Designing an antibody Fv against an archaeal MoaD family protein

How do you grip a site that offers so few large side chains along its tail? The target, a MoaD family protein from a Nitrososphaerales archaeon, ends in valines, an alanine and glycines, so much of what it presents there is backbone. Next to this tail lie aliphatic strand residues bordered by arginines and acidic groups. A binder has to cover nonpolar surface while satisfying the polar groups around it. All structures and binding effects here are computed predictions, and they may be mistaken.

Target sequence: MIKTQVRLLGDLREAMGKEKLEIELSSNLSLKELIEDKLLRYEKLEEHLIDPATKKIRTDIIILVNERSIESSIESEIVKDGDIITLAPVVAGG

Starting Fv: VH: EVQLVESGGGLVQPGGSLRLSCAASGFTFSKSAMSWVRQAPGKGLEWVSVIYTGGSTTYADSVKGRFTISRHNSKNTLYLQMNSLRAEDTAVYYCARLQHGFDVWGQGTTVTVSS VL: DIVMTQSPSFLSASVGDRVTITCRASQGVDVVYLAWYQQKPGKAPKLLIYAASILQSGVPSRFSGSGSGTEFTLTISSLQPEDFATYYCQQFDEYSPITFGQGTKLEIK

Numbering is sequential along each chain. Binder residues carry a VH or VL label, and unlabelled residues belong to the target. In the starting model, VL CDR-L1 lies across the target's strands, while CDR-L3 and VH CDR-H2 meet the tail from Val90 to Gly94. Each round is made on, and compared with, the working design, which is the top-ranked sequence at that point.

Round 1. VH Gln99Leu + VL Tyr50Asp ranks about the same as the starting design. In CDR-H3, leucine only grazes Thr59, Ile62 and Val90, as glutamine does, and adds a light touch on Ile61. The framework aspartate gives up the tyrosine's packing and hydrogen bond at Ser69, while VH His100 gains contact with Ile62. Gains and losses may cancel, but the edits cannot be separated, and neither is kept.

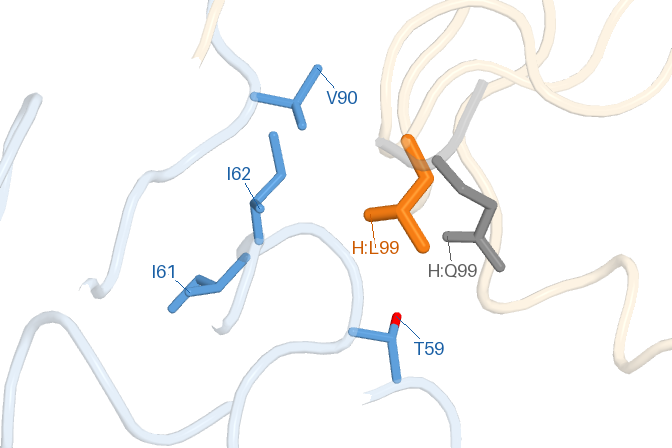
VH Gln99Leu beside target Thr59, Ile61, Ile62 and Val90, with the old side chain gray, the new one orange and target residues blue. Throughout, dashed lines are the polar contacts of just the one model drawn; the text follows the consensus of the predictions, so the two can differ.

Round 2. VL Tyr95Trp ranks worse. This CDR-L3 tyrosine rests against Val91, and their backbones share a hydrogen bond. With tryptophan the model finds no reliable placement, so there are no new contacts to interpret. The larger ring may simply not fit, and VL Tyr95 stays.

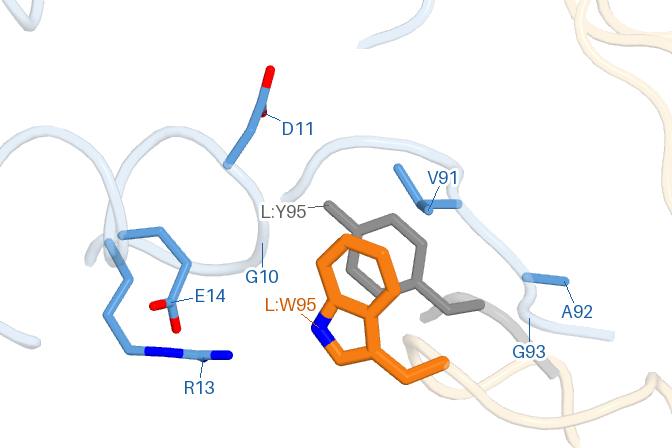
VL Tyr95Trp with target Gly10, Asp11, Arg13, Glu14 and Val91 to Gly93.

Round 3. With VL Asp93Gly, predicted affinity is essentially unchanged. The CDR-L3 aspartate only brushes Val91 and Ala92, and glycine makes no consistent contact, which suggests that this side chain contributes little. VL Tyr95 also loses its hold on Val91, and the contacts do not explain why that carries no clear cost. The edit is not adopted.

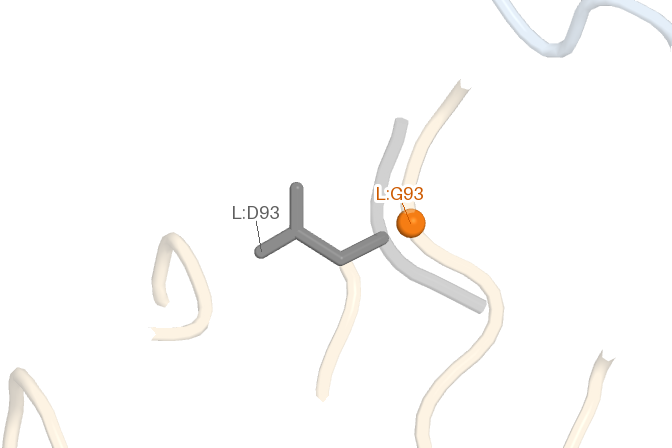
VL Asp93Gly, with no target residue near enough to be drawn.

Round 4. VH Tyr52Asn + VL Tyr33Gln is predicted to destabilize the complex severely. VH Tyr52 in CDR-H2 covers Val90 and Val91 and hydrogen bonds to the Ala92 backbone. VL Tyr33 in CDR-L1 covers Ile62, Ala88 and Pro89 and bonds to the Pro89 backbone. The edited design has no trustworthy binding arrangement. Amides can hydrogen bond, but they probably lack the reach and broad face of these rings. The loss belongs to the pair, and both tyrosines remain.

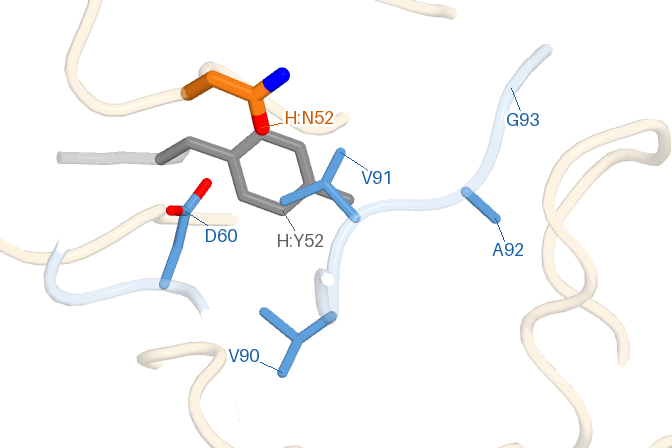
VH Tyr52Asn near target Asp60 and Val90 to Gly93.

Round 5. VL Val31Phe ranks far better. Valine at this CDR-L1 position has no lasting contact with the target, whereas phenylalanine reaches Arg7 and Glu67. An aromatic face can lie along the methylene groups of charged residues and interact favorably with an arginine's guanidinium, which may account for the gain. Elsewhere, VH His100 meets Ile62, and VL Tyr95 now both touches and hydrogen bonds to Glu14. This becomes the working design.

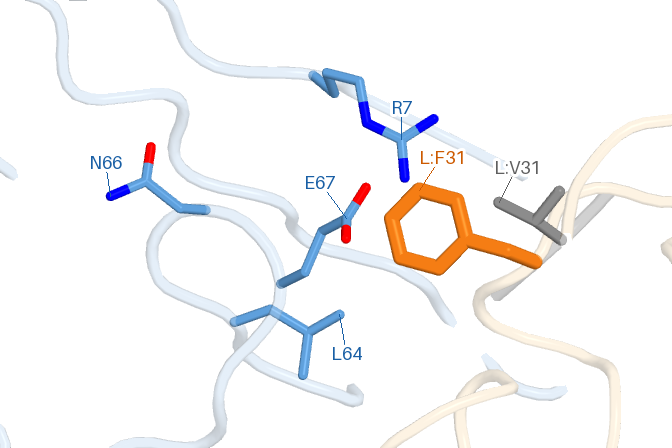
VL Val31Phe among target Arg7, Leu64, Asn66 and Glu67.

Round 6. Predicted affinity is lower with VH Leu98Met. Both side chains sit against Val90 from CDR-H3, so the visible losses lie elsewhere: VL Tyr95 no longer packs with Glu14, and VL Ser96 loses its backbone hydrogen bond to Gly93. Branched leucine may seat the tail more firmly than flexible methionine does. Leucine is retained.

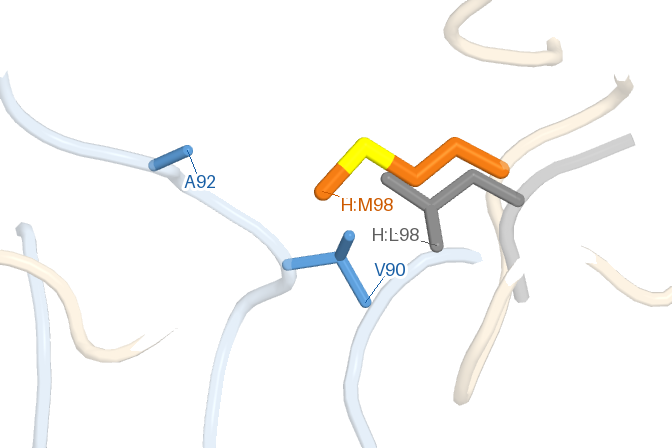
VH Leu98Met beside target Val90 and Ala92.

Round 7. VH Thr58Tyr + VL Ser96Thr is predicted to stabilize the complex. In CDR-H2, threonine touches only Gly93, while tyrosine extends over Gly94 too. Glycines have no side chain, so a flat ring can lie close to their backbone. In CDR-L3, the new threonine keeps the serine's backbone bond to Gly93 but drops the one to Gly94. The wider cover is a plausible explanation, although neither edit is tested alone. Both enter the working design.

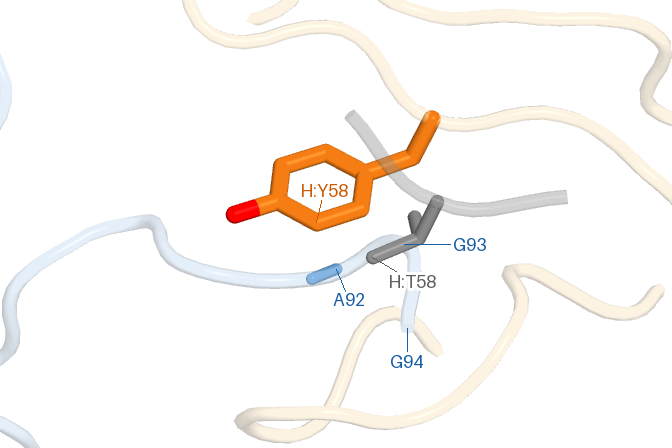
VH Thr58Tyr alongside target Ala92, Gly93 and Gly94.

Round 8. VL Tyr95Arg ranks worse than the working design. By now the tyrosine hydrogen bonds to Glu14 and the Asp11 backbone, besides holding Val91. Arginine loses these contacts and puts its positive charge near Arg13. VL Glu94 gains a backbone bond to Gly93, but VH Trp47 leaves Gly93 and VL Phe92 leaves Val90. Charge repulsion may contribute, and together with the tryptophan result this suggests a position suited to tyrosine's particular shape and hydroxyl. The edit is dropped.

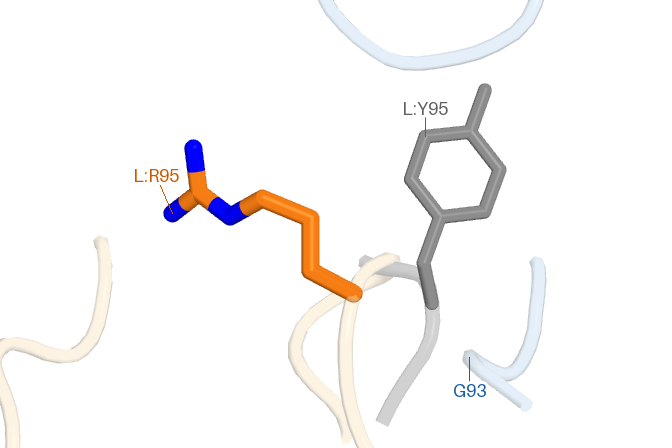
VL Tyr95Arg near target Gly93, with the old binder superimposed on the new pose.

Round 9. VH Gln99Trp gives a higher predicted affinity. Where glutamine only skims the surface, the indole spreads across Thr59, Asp60, Ile61, Ile62 and Val90 and hydrogen bonds to Glu71. Neighboring VH His100 gains hydrogen bonds to Ser69 and Glu71, although VL Tyr33 loses contact with Ile62 and VL Tyr50 loses its bond to Ser69. Leucine also made only light contact here in round 1, so the patch seems to suit a large ring with a hydrogen bond donor. The tryptophan is carried forward.

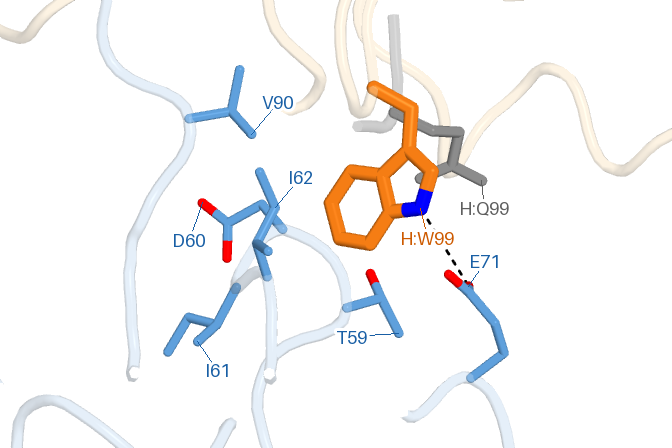
VH Gln99Trp with target Thr59 to Ile62, Glu71 and Val90.

Round 10. VL Thr96Glu leaves the ranking about where it is. Glutamate makes the same backbone hydrogen bond to Gly93 as threonine, and as serine did earlier. Since the contact uses main-chain atoms, the side chain probably has some freedom here. The working design keeps threonine.

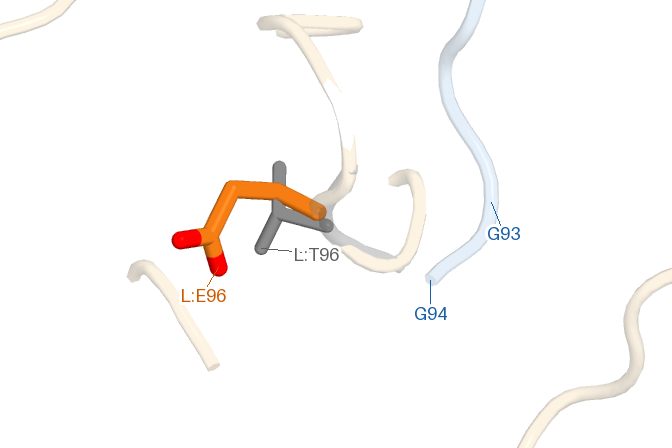
VL Thr96Glu next to target Gly93 and Gly94.

Round 11. For VL Phe92Ile, predicted affinity is much lower. The CDR-L3 phenylalanine lies against Val90, whereas isoleucine contacts Val91 and Ala92 instead. Other residues rearrange, with VH Tyr52, VL Phe31 and VL Tyr33 picking up contacts while VH Trp99 loses Asp60 and Ile61 and VH Trp47 loses Gly93. Hydrophobicity alone seems insufficient, perhaps because the ring helps set the tail's position. Phenylalanine stays.

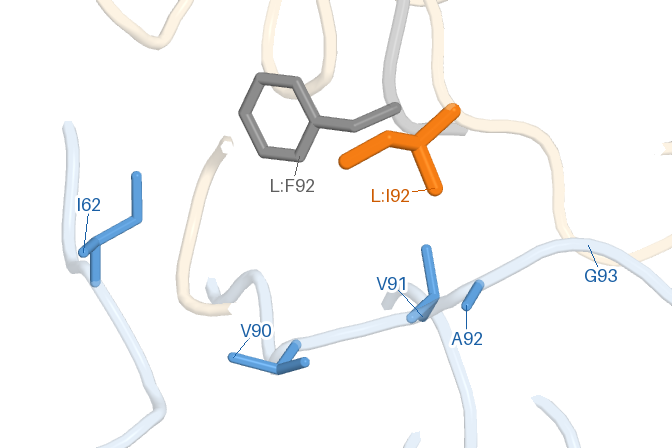
VL Phe92Ile among target Ile62 and Val90 to Gly93.

Round 12. VL Ser53Trp is predicted to destabilize the complex. The CDR-L2 serine hardly reaches Glu67, while tryptophan lies against it. That added contact does not explain the result, though covering a carboxylate without giving it a polar partner could be costly. The edit is discarded.

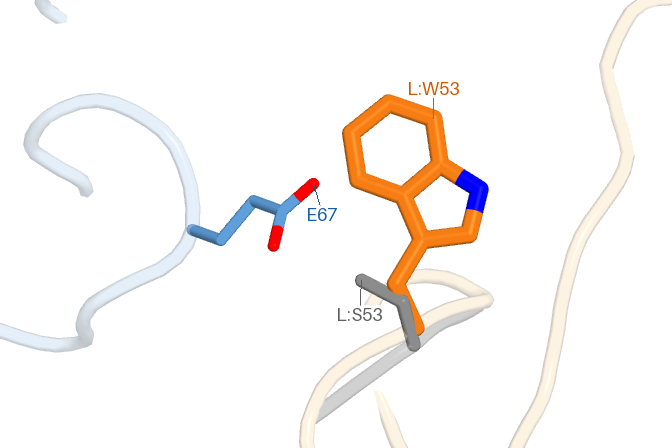
VL Ser53Trp beside target Glu67.

Round 13. VL Phe92Ala ranks far worse. The contact with Val90 disappears, and the remaining methyl group just brushes Ala92. Neither alanine nor the bulkier isoleucine stands in for the ring, which supports the inference that its size and shape matter beside Val90. The working design is unchanged.

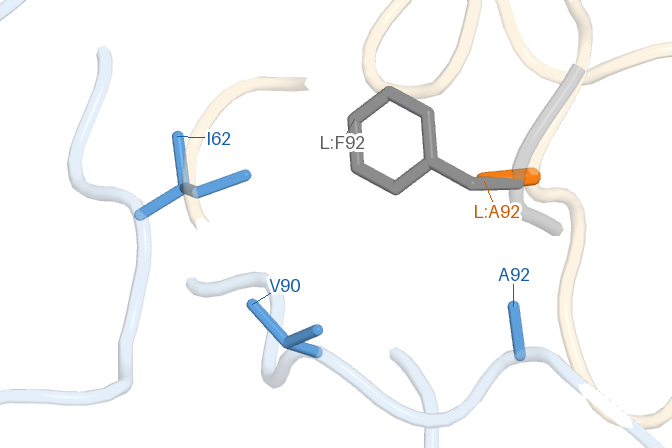
VL Phe92Ala near target Ile62, Val90 and Ala92.

Round 14. VH Tyr52Gly lowers predicted affinity. Glycine retains a faint contact with Val91 but loses the Val90 packing and the hydrogen bond to Ala92. VH Lys31, VH Tyr58 and VL Tyr95 gain contacts, while VH Trp47, VH His100 and VL Phe92 lose some. This single edit suggests that VH Tyr52 matters in its own right, although it cannot apportion the larger loss in round 4. The tyrosine is kept.

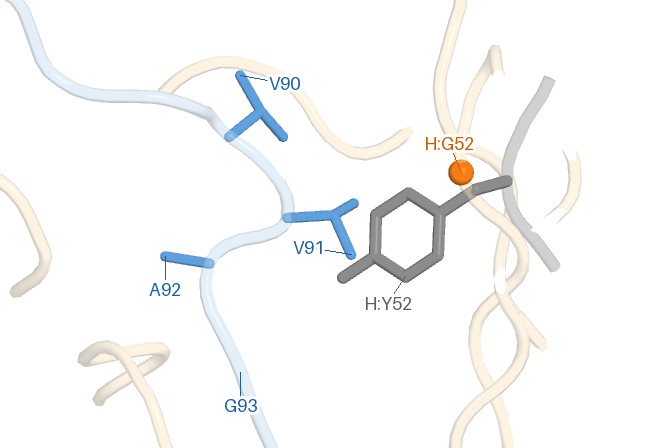
VH Tyr52Gly beside target Val90 to Gly93.

Round 15. VL Tyr50Arg + VL Ser53Met is predicted to destabilize the complex strongly. Arginine trades the tyrosine's contact with Ser69 for a salt bridge to Glu71, and methionine settles against Glu67, which serine scarcely reaches. The binder also shifts on the target: VH Tyr52 moves toward Gly93 and Gly94, giving up Val90 and its bond to Ala92. The new ion pair apparently cannot make up for the altered grip on the tail. Either edit could be responsible, and neither is kept.

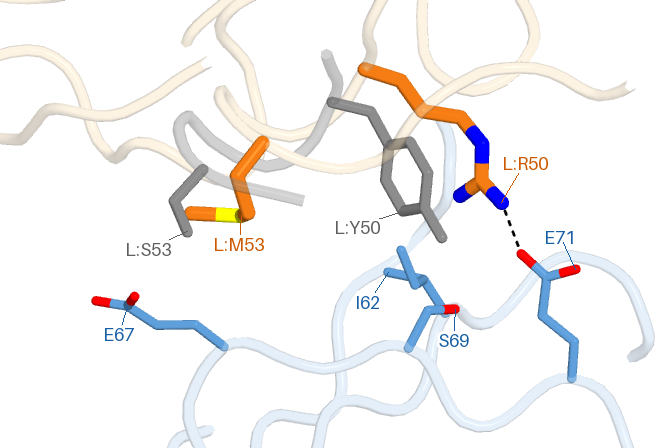
VL Tyr50Arg + VL Ser53Met with target Ile62, Glu67, Ser69 and Glu71.

Round 16. VH Val50Gly ranks much worse. This CDR-H2 valine makes only slight contact with Ala92 and Gly93, and glycine makes none that persists. VH Tyr52 gains packing with Ala92, but VL Phe92 loses Val90 and VL Tyr95 loses its packing and backbone bond at Val91. The valine may therefore act as a support, filling space that shapes the tail's binding surface. It stays in place.

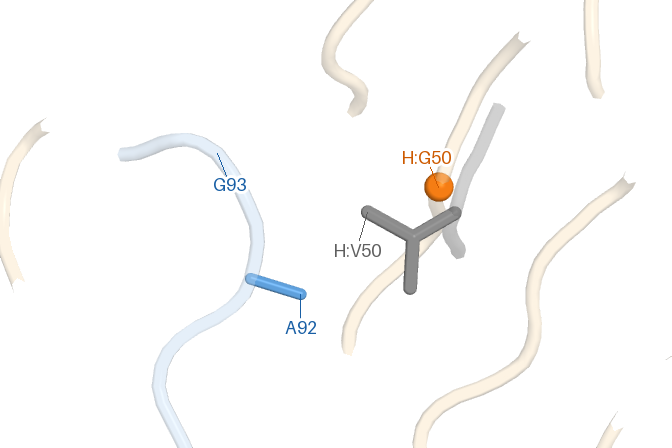
VH Val50Gly near target Ala92 and Gly93.

Round 17. VL Ile98Val makes no clear difference to predicted affinity. Shortening this CDR-L3 side chain by one carbon reduces its contact with Ala92 to a light touch. The position seems to tolerate that much trimming, and the working design keeps isoleucine.

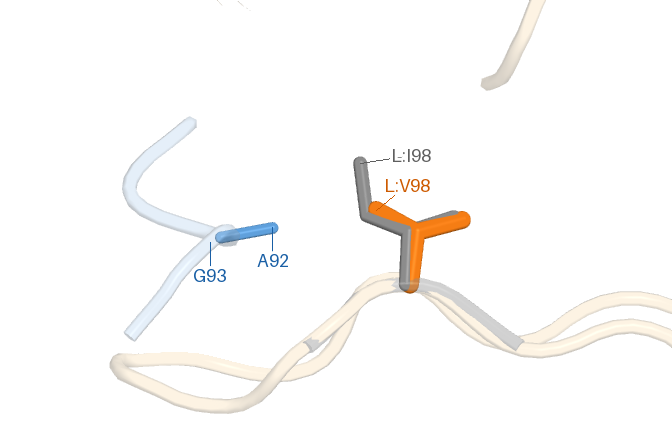
VL Ile98Val beside target Ala92 and Gly93.

The best design overall is the one from round 9, carrying VH Thr58Tyr + VH Gln99Trp + VL Val31Phe + VL Ser96Thr. It ranks far better than the start, and its interface is predicted with confidence.

Final Fv: VH: EVQLVESGGGLVQPGGSLRLSCAASGFTFSKSAMSWVRQAPGKGLEWVSVIYTGGSTYYADSVKGRFTISRHNSKNTLYLQMNSLRAEDTAVYYCARLWHGFDVWGQGTTVTVSS VL: DIVMTQSPSFLSASVGDRVTITCRASQGVDFVYLAWYQQKPGKAPKLLIYAASILQSGVPSRFSGSGSGTEFTLTISSLQPEDFATYYCQQFDEYTPITFGQGTKLEIK

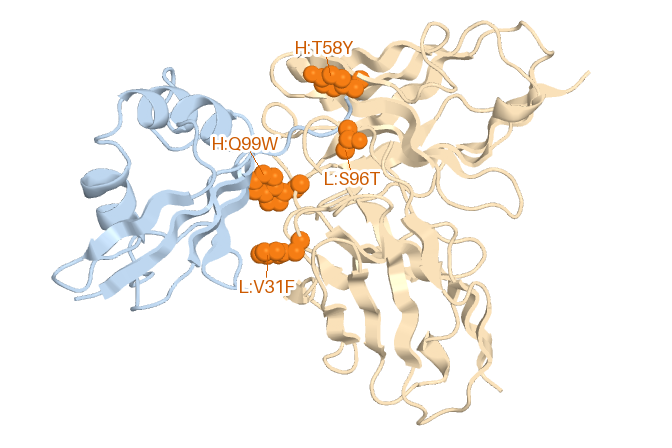
The whole final complex, with the target pale blue, the binder pale orange and side chains that differ from the start shown as orange spheres.

For this target, the predictions favor a closely fitted tail with aromatic cover on the surface beside it. Along the tail, they favor VL Phe92 and VH Leu98 at Val90, tyrosines at VH 52 and VL 95 for combined packing and hydrogen bonding, and VH Val50 as a likely support. Beside it, they favor VL Phe31 against Arg7 and VH Trp99 across Thr59 to Ile62. VH Tyr58 over the terminal glycines and VL Tyr33 at Pro89 fit this pattern, though each was changed only as part of a pair. The modelled salt bridges from VL Asp30 to Arg7 and VL Glu94 to Arg13 persist but are untested.

VL 93, 96 and 98 appear to tolerate the edits tried there. The predictions argue against shrinking VL Phe92, VH Tyr52 or VH Val50, placing a positive charge near Arg13, enlarging the ring at VL 95, or adding bulk at VL 53. An added contact is favored in these models only when the rest of the interface still fits.